# A nanobody against a Spirosoma 3-hydroxyacyl-ACP dehydratase

A binder at this site had to accommodate a mixed surface, where aromatic and aliphatic side chains on helices lay near polar groups, positive charges and the edge of a strand. Burying such a surface releases water from nonpolar groups, but also strips it from polar ones, which then need new partners. The target was 3-hydroxyacyl-ACP dehydratase from Spirosoma, possibly a single domain of it, and the binder was a 112-residue nanobody. All structures and outcomes described here were computed, not measured.

Target sequence: MQPFLHQTGFYTIRTCTGDRQQLRATICFNRDHTIYAGHFPDRPITPGVCLYQLVKEIGMLGWQLPLRLLRAGSMKFLRLVPPTDPDIIVSLRADWTDETTVSVAATVQSGEHVAGKFQVVFSTLSYS

Starting nanobody: EVQLVESGGGLVQAGGSLRLSCVASGITGGLLFMAWYRQPPGNERDWVATIITDITMYADSVKGRFTVSRDNAKNTLYLQMNSLEPEDTATYYCWDAITDIWGQGTLVTVSS

In silico complex, binder last:
């Protein structure tokens, strides 16, 4: 099943490369997405929760695994991200504490600037 | 542990209304990104409605009839369903995007 933001066309993935230890993706946001009509009509800005969800979805798609949040160590939002920013880069580094638990350090960059930083722990076990 | 528990399903005649509830436990920081899905008998799970911060989104088939809302003080997500049709018959599931946790579902049956 495609992750929600990806499936609804909130962003498109131009490239996604990596392995079990790291992922790097280049994406473009969809400025016409319903989220931006609501956040905010005169000044579209990507909601912080959507930057987190983007990181999780890139991990899910790139590793082809479900990711269920166990713990959030930190989530930092360092600058606003309009949907029209070019060259959005999502980077994940993974530290697997066992076969089904992964500690992830991730960044979302807009051009040369880090816009979001995340330290989170996921389980890869599926719910049924 | 995060758990989502749906309730409020039941049997209702066409044209009627129901309000579904999804009580979340173990979620911190509020119900910022949540959705309702439904699975009609013998079919795949379909998206119904989503709430992200203050933004709501609806599948075309339910626009104008269904309303998603939340009460963060009660850690509860709601789905108000009006003008129900037999095609709305399904098991309704609550989903939290942040944790990627699903509830067990609540059955809604709409009779003619």
């Amino acid at each position: 099943m495609q992750p929600f933001l990806h499936q609804t066309g909130f962003y498109t993935i131009r490239t996604c490369t990596g392995d079990r230890q790291q992922l790097r993706a280049t994406i473009c946001f969809n400025r016409d997405h319903t989220i931006y009509a609501g956040h905010f009509p005169d000044r579209p800005i990507t909601p912080g929760v959507c930057l987190y969800q983007l990181v999780k979805e890139i991990g899910m798609l790139g590793w082809q695994l479900p990711l269920r949040l166990l713990r959030a160590g930190s989530m930092k939002f360092l600058r606003l991200v309009p949907p029209t920013d070019p060259d959005i880069i999502v980077s994940l580094r993974a530290d697997w504490t066992d076969e089904t638990t992964v500690s992830v350090a991730a960044t979302v960059q807009s051009g040369e600037h880090v816009a979001g930083k995340f330290q989170v722990v996921f389980s890869t076990l599926s719910y049924s | 542990e995060v758990q989502l528990v749906e309730s409020g399903g039941g049997l209702v005649q066409a044209g009627g209304s129901l309000r579904l509830s999804c009580v979340a436990s173990g979620i911190t920081g509020g119900l910022l990104f949540m959705a309702w899905y439904r699975q009609p008998p013998g079919n795949e799970r379909d998206w119904v409605a989503t709430i992200i911060t203050d933004i709501t989104m609806y599948a075309d088939s339910v626009k104008g009839r269904f309303t998603v809302s939340r009460d963060n003080a009660k850690n509860t997500l709601y789905l108000q369903m009006n003008s129900l049709e037999p095609e709305d018959t399904a098991t309704y599931y609550c989903w939290d995007a942040i944790t990627d946790i699903w509830g067990q579902g609540t059955l809604v049956t709409v009779s003619s």

Residues are numbered sequentially along each chain, not by an antibody convention. Each mutant carried one edit to the nanobody and was compared with the incumbent, the best design up to that point.

## 1. Methionine in place of Ala97

This CDR3 edit was predicted to diminish binding greatly. Like alanine, methionine hydrogen-bonded through its backbone to target Lys56, and it also reached target Phe4. However, binder Trp95 lost Phe4, and the backbone hydrogen bonds from binder Ile98 to target Tyr52 and from binder Thr99 to target Leu69 disappeared. The longer side chain probably displaced the loop.

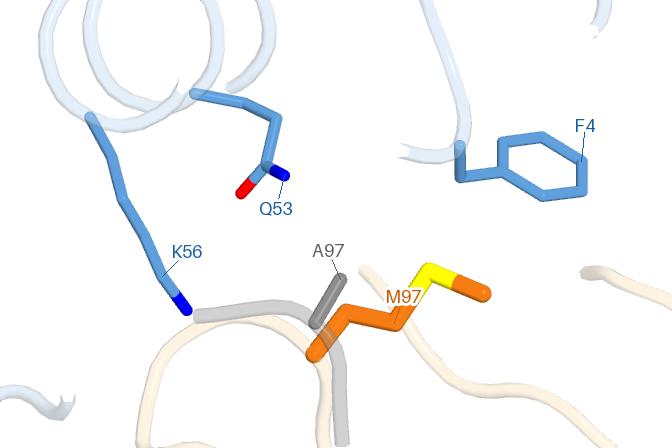
Methionine in place of Ala97 near target Phe4, Gln53 and Lys56, with the old side chain gray, the new one orange and target residues blue. Here and below, any dashes link polar atoms that lie close in one sampled model; a bond that most other predictions lack is treated as absent in the text.

## 2. Glycine in place of Ala97

Removing the methyl group was computed to be unfavorable. The backbone bond to target Lys56 survived and binder Ile55 gained target Thr34, but binder Phe33 lost target Leu5 and Val49, and binder Met57 lost target His33. Glycine's flexibility may have loosened the seating of the nanobody.

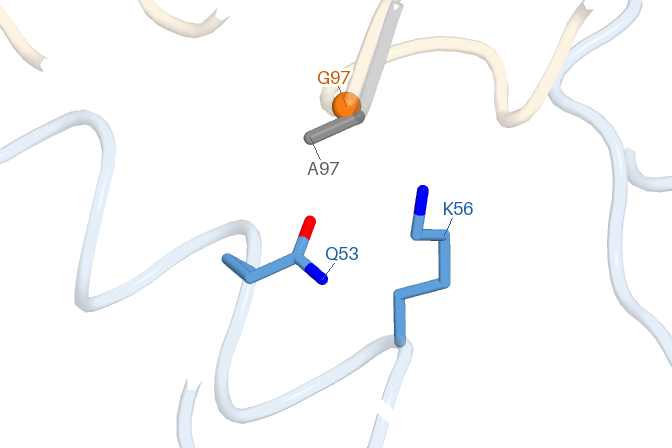
Glycine in place of Ala97, with target Gln53 and Lys56.

## 3. Glutamate in place of Asp100

Lengthening this CDR3 acid left predicted binding essentially unchanged. Aspartate had only grazed the target, whereas glutamate lay against target Lys56 and Arg68 and formed a salt bridge with the lysine. Binder Trp102 lost target Met1. Ion pairs near solvent often barely repay their desolvation, which may explain why the starting design remained the incumbent.

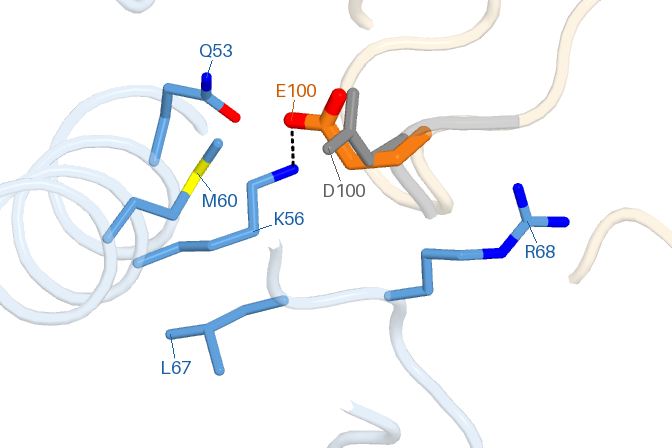
Glutamate in place of Asp100, with target Gln53, Lys56, Met60, Leu67 and Arg68.

## 4. Tryptophan in place of Phe33

A large loss of affinity was expected from this CDR1 edit. Phenylalanine had nestled among target Phe4, Leu5, Val49 and Gln53, a mostly nonpolar patch formed by helices. With tryptophan, the complex could not be modelled reliably. The larger ring system may not have fitted.

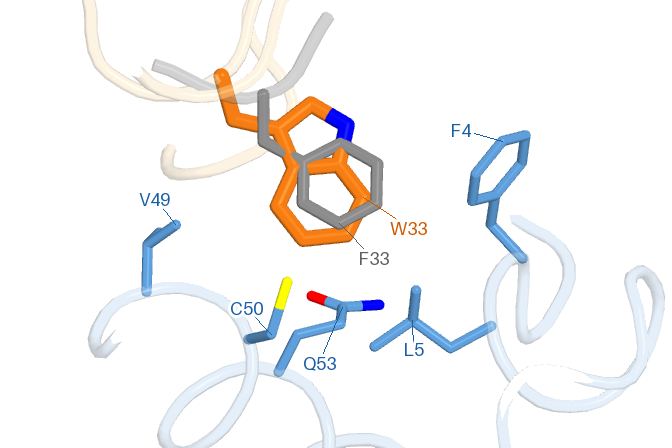
Tryptophan in place of Phe33, with target Phe4, Leu5, Val49, Cys50 and Gln53.

## 5. Threonine in place of Ile55

In CDR2, threonine was predicted to diminish binding. It kept isoleucine's contacts with target Ile35 and Gly38, added Thr34 and hydrogen-bonded to the Ile35 backbone. Binder Leu32 also gained target Val49, but binder Thr99 lost its backbone pairing with target Leu69. The new polar bond apparently did not compensate for that loss and the smaller nonpolar surface.

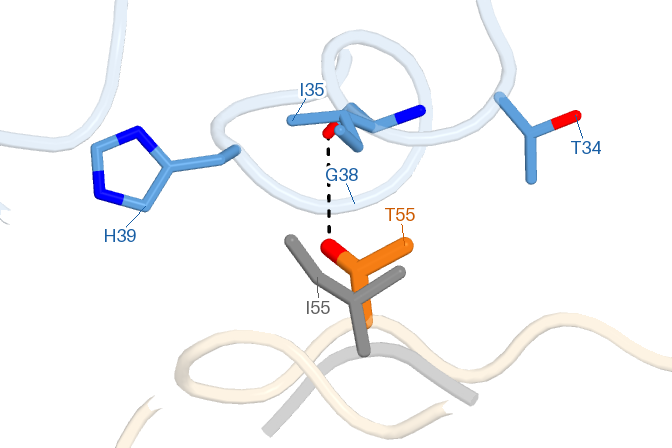
Threonine in place of Ile55, with target Thr34, Ile35, Gly38 and His39.

## 6. Asparagine in place of Phe33

Asparagine was computed to be strongly unfavorable. No dependable binding geometry emerged to replace the ring's contacts with target Phe4, Leu5, Val49 and Gln53. Taken with the tryptophan mutant, this suggested that the patch required both nonpolar character and a particular size.

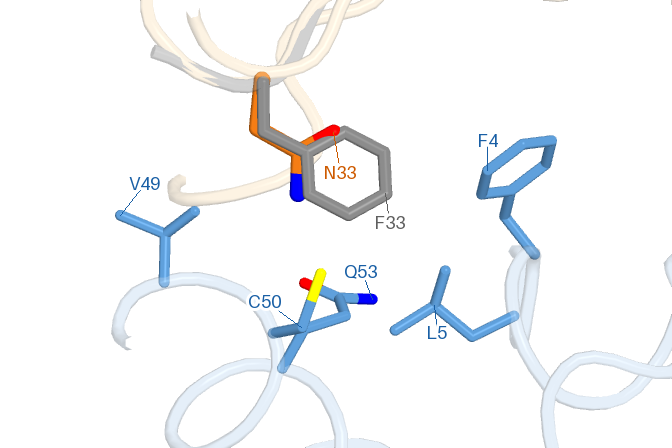
Asparagine in place of Phe33, with target Phe4, Leu5, Val49, Cys50 and Gln53.

## 7. Serine in place of Asp54

This CDR2 edit was expected to enhance affinity, and the mutant became the incumbent. Neither aspartate nor serine touched the target consistently, so the contacts did not explain the gain. An indirect effect on loop conformation or charge was possible.

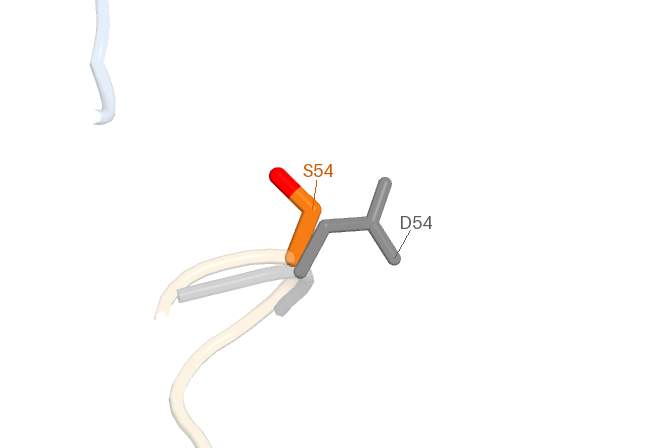
Serine in place of Asp54, with no target residue close enough to be drawn.

## 8. Leucine in place of Ile98

Exchanging isomers in CDR3 was predicted to diminish binding. Leucine still met target Val49 and Tyr52, but its backbone hydrogen bond went to target Lys56 instead of Tyr52. Binder Asp100 gained a backbone bond to target Arg68, while binder Thr99 lost its pairing with target Leu69. Isoleucine's branching near the backbone may have helped align the loop with the target strand.

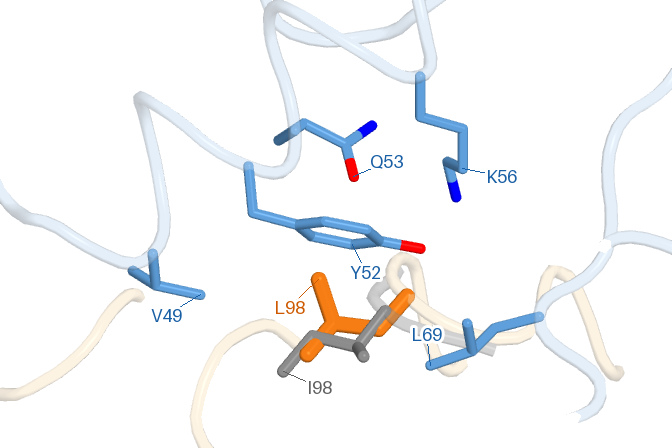
Leucine in place of Ile98, with target Val49, Tyr52, Gln53, Lys56 and Leu69.

## 9. Phenylalanine in place of Thr56

The aromatic ring was computed to be roughly neutral, and it was not retained. In CDR2, threonine had merely brushed target Thr34, and phenylalanine found no lasting partner. The added nonpolar surface presumably lay outside the interface.

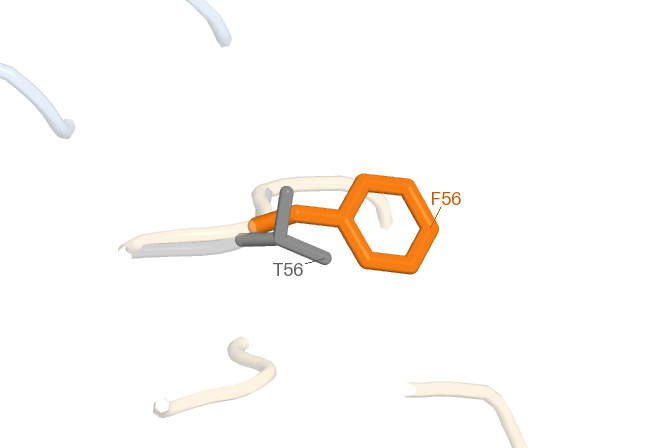
Phenylalanine in place of Thr56, with no target residue close enough to be drawn.

## 10. Aspartate in place of Ala97

An acid here was expected to reduce affinity. The backbone bond to target Lys56 persisted, binder Asp100 formed a salt bridge with that lysine, and binder Ile55 and Met57 gained target Thr34 and Thr8, respectively. Yet, as with methionine, binder Trp95 lost target Phe4, and the CDR3 backbone bonds to target Tyr52 and Leu69 broke. Alanine seemed small enough to fit while restraining the loop more than glycine.

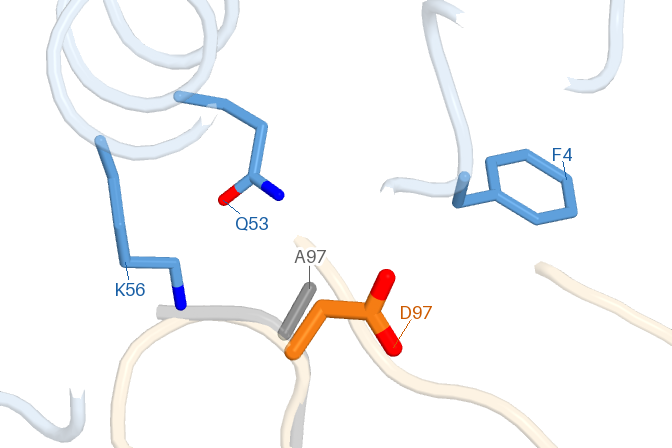
Aspartate in place of Ala97, with target Phe4, Gln53 and Lys56.

## 11. Valine in place of Ile52

Shortening this CDR2 side chain was predicted to boost binding, and the new incumbent carried both Val52 and Ser54. Valine preserved the contact with target Ile35. Binder Ile55 left that residue and now rested against target Thr34, Gly38 and His39, while binder Tyr37, Trp95 and Trp102 all gained target Gln2. The smaller side chain may have let the nanobody settle into a better fit.

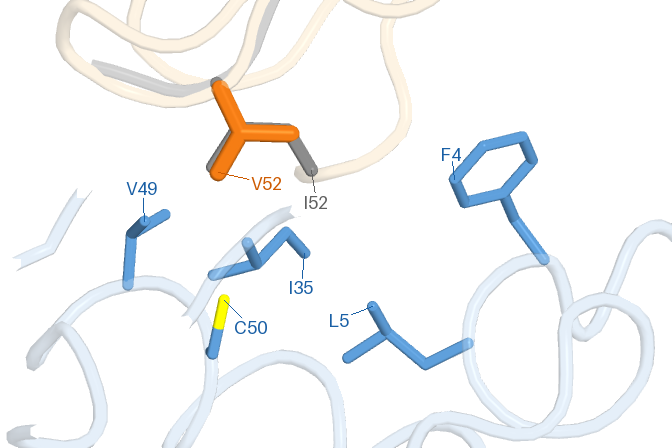
Valine in place of Ile52, with target Phe4, Leu5, Ile35, Val49 and Cys50.

## 12. Serine in place of Ile98

With serine, predicted binding diminished sharply. The backbone hydrogen bond to target Tyr52 remained, but the nonpolar contacts with target Val49 and Tyr52 vanished. Binder Tyr37 and Trp95 also lost target Gln2, and binder Met57 lost target His33. Since leucine had cost less, nonpolar bulk appeared essential here, with shape refining the fit.

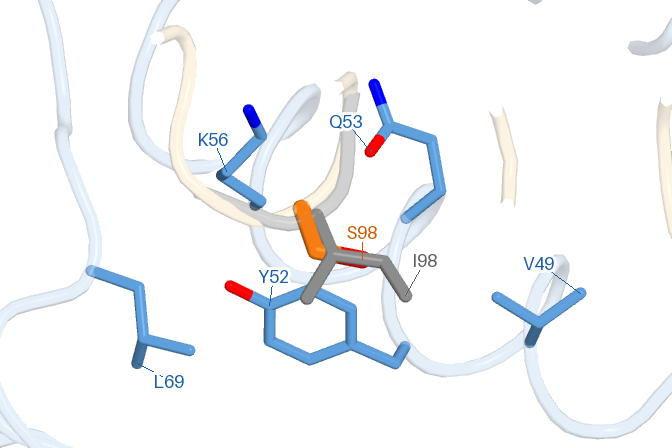
Serine in place of Ile98, with target Val49, Tyr52, Gln53, Lys56 and Leu69.

## 13. Glutamine in place of Ile101

This CDR3 edit was computed to be unfavorable. Isoleucine had leaned on target Arg68, which glutamine scarcely reached, and binder Tyr37, Trp95 and Trp102 all lost target Gln2. Arginine has an aliphatic stem beneath its charged tip, and that surface probably suited a hydrocarbon better than an amide.

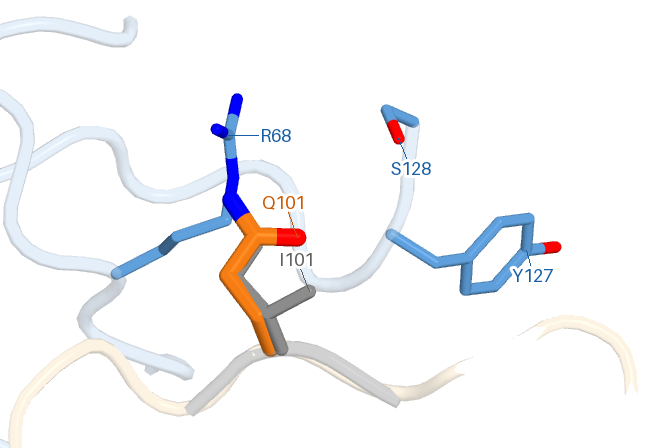
Glutamine in place of Ile101, with target Arg68, Tyr127 and Ser128.

## 14. Threonine in place of Ile55, with Val52 and Ser54 present

On this background, threonine was again expected to reduce affinity. It kept target Thr34, touched Ile35 and bonded to its backbone, but gave up Gly38 and His39. Binder Ser54 hydrogen-bonded to the target Gly38 backbone. Binder Tyr37, Trp95 and Trp102 lost target Gln2, with Tyr37 and Trp102 moving to target Met1. Once more, polar bonds seemed a poor exchange for isoleucine's fit.

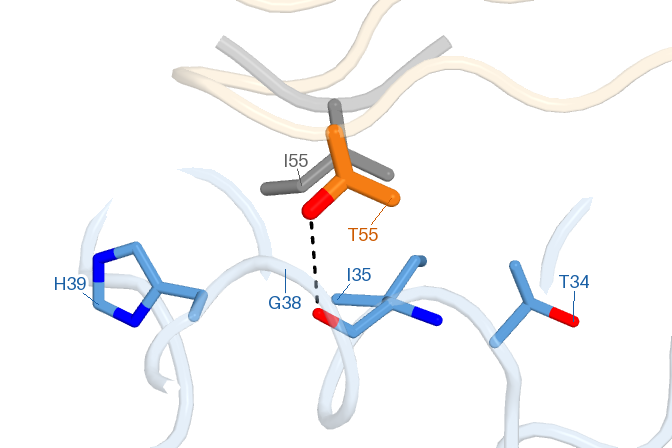
Threonine in place of Ile55 on the Val52 and Ser54 background, with target Thr34, Ile35, Gly38 and His39.

## 15. Leucine in place of Ile55

Leucine was predicted to diminish binding severely. It retained target Gly38 and His39 but traded Thr34 for Ile35, which binder Val52 then lost. Binder Tyr37 and Trp95 lost target Gln2, and binder Trp102 gained target Met1. Threonine, which branches at the beta carbon as isoleucine does, had cost less, so shape may have mattered even more than hydrophobicity.

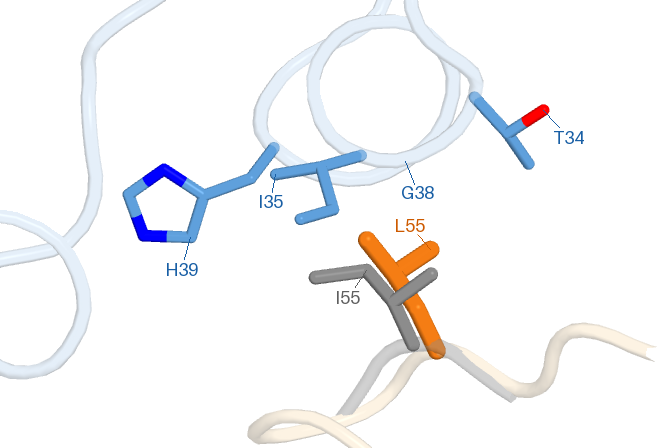
Leucine in place of Ile55, with target Thr34, Ile35, Gly38 and His39.

## 16. Tryptophan in place of Leu32

No appreciable change in affinity was expected from this CDR1 edit, and the incumbent stood. Both side chains only skimmed target Val49, although binder Met57 lost target His33 in the mutant. Position 32 probably lay at the rim, where extra bulk was tolerated without being buried.

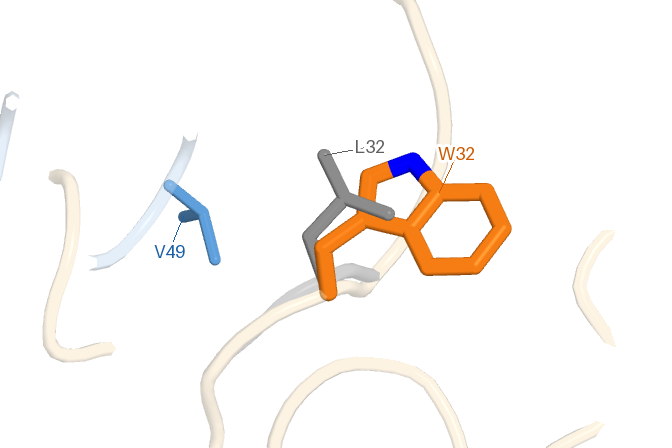
Tryptophan in place of Leu32, with target Val49.

## 17. Leucine in place of Ile101

This exchange was computed to be about neutral, so isoleucine stayed. Leucine maintained the contact with target Arg68, while binder Met57 lost target His33. Together with the glutamine mutant, this suggested that the position needed an aliphatic group but was indifferent to its branching.

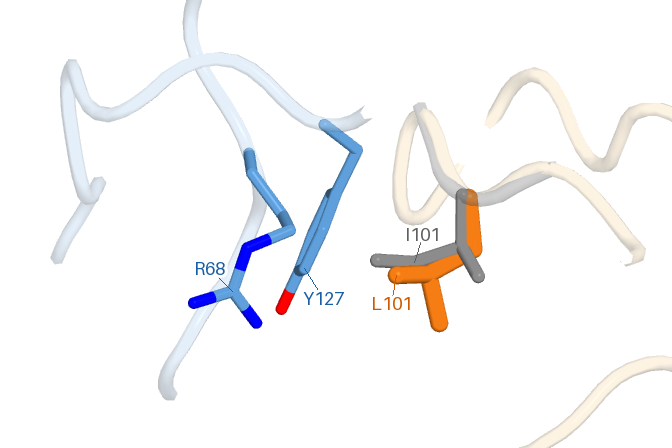
Leucine in place of Ile101, with target Arg68 and Tyr127.

## The final design and the preferences of the site

The best design carried serine in place of Asp54 and valine in place of Ile52. It was predicted to bind better than the starting nanobody, and its interface was modelled with confidence.

Final nanobody: EVQLVESGGGLVQAGGSLRLSCVASGITGGLLFMAWYRQPPGNERDWVATIVTSITMYADSVKGRFTVSRDNAKNTLYLQMNSLEPEDTATYYCWDAITDIWGQGTLVTVSS

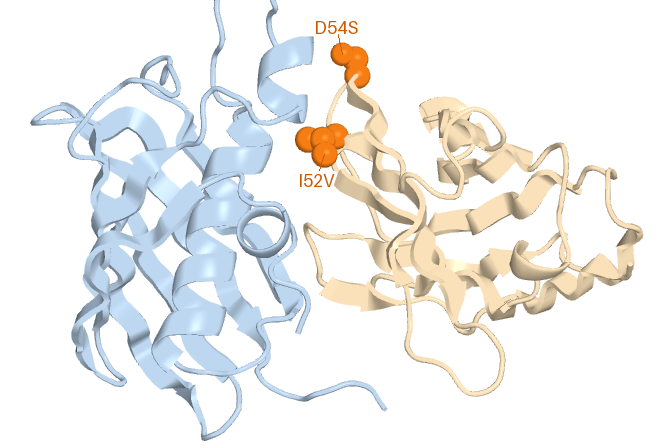
The final complex, with the target pale blue, the binder pale orange and the side chains that differ from the start shown as orange spheres.

The predictions favored a closely fitted nonpolar core. Binder Phe33 covered target Phe4, Leu5, Val49 and Gln53, and neither a larger ring nor a small amide could replace it. Binder Trp47, Thr50, Met57 and Trp95 also surrounded target Phe4, though they were never edited. In CDR2, the preferred side chains were valine at 52 against target Ile35, isoleucine at 55 against target Thr34, Gly38 and His39, and serine at 54, which made no consistent contact.

In CDR3, the predictions favored alanine at 97, isoleucine at 98 against target Val49 and Tyr52, and isoleucine or leucine at 101 against target Arg68. The loop's backbone hydrogen-bonded to target Tyr52, Lys56, Arg68 and Leu69, and loss of the Leu69 pairing recurred among the unfavorable mutants.

The edits to avoid, by these predictions, were polar side chains at binder positions 33, 55, 98 and 101, leucine at 55 or 98, and glycine or larger residues at 97. Extra aromatic bulk at 32 or 56 and a salt bridge from 100 brought no computed benefit.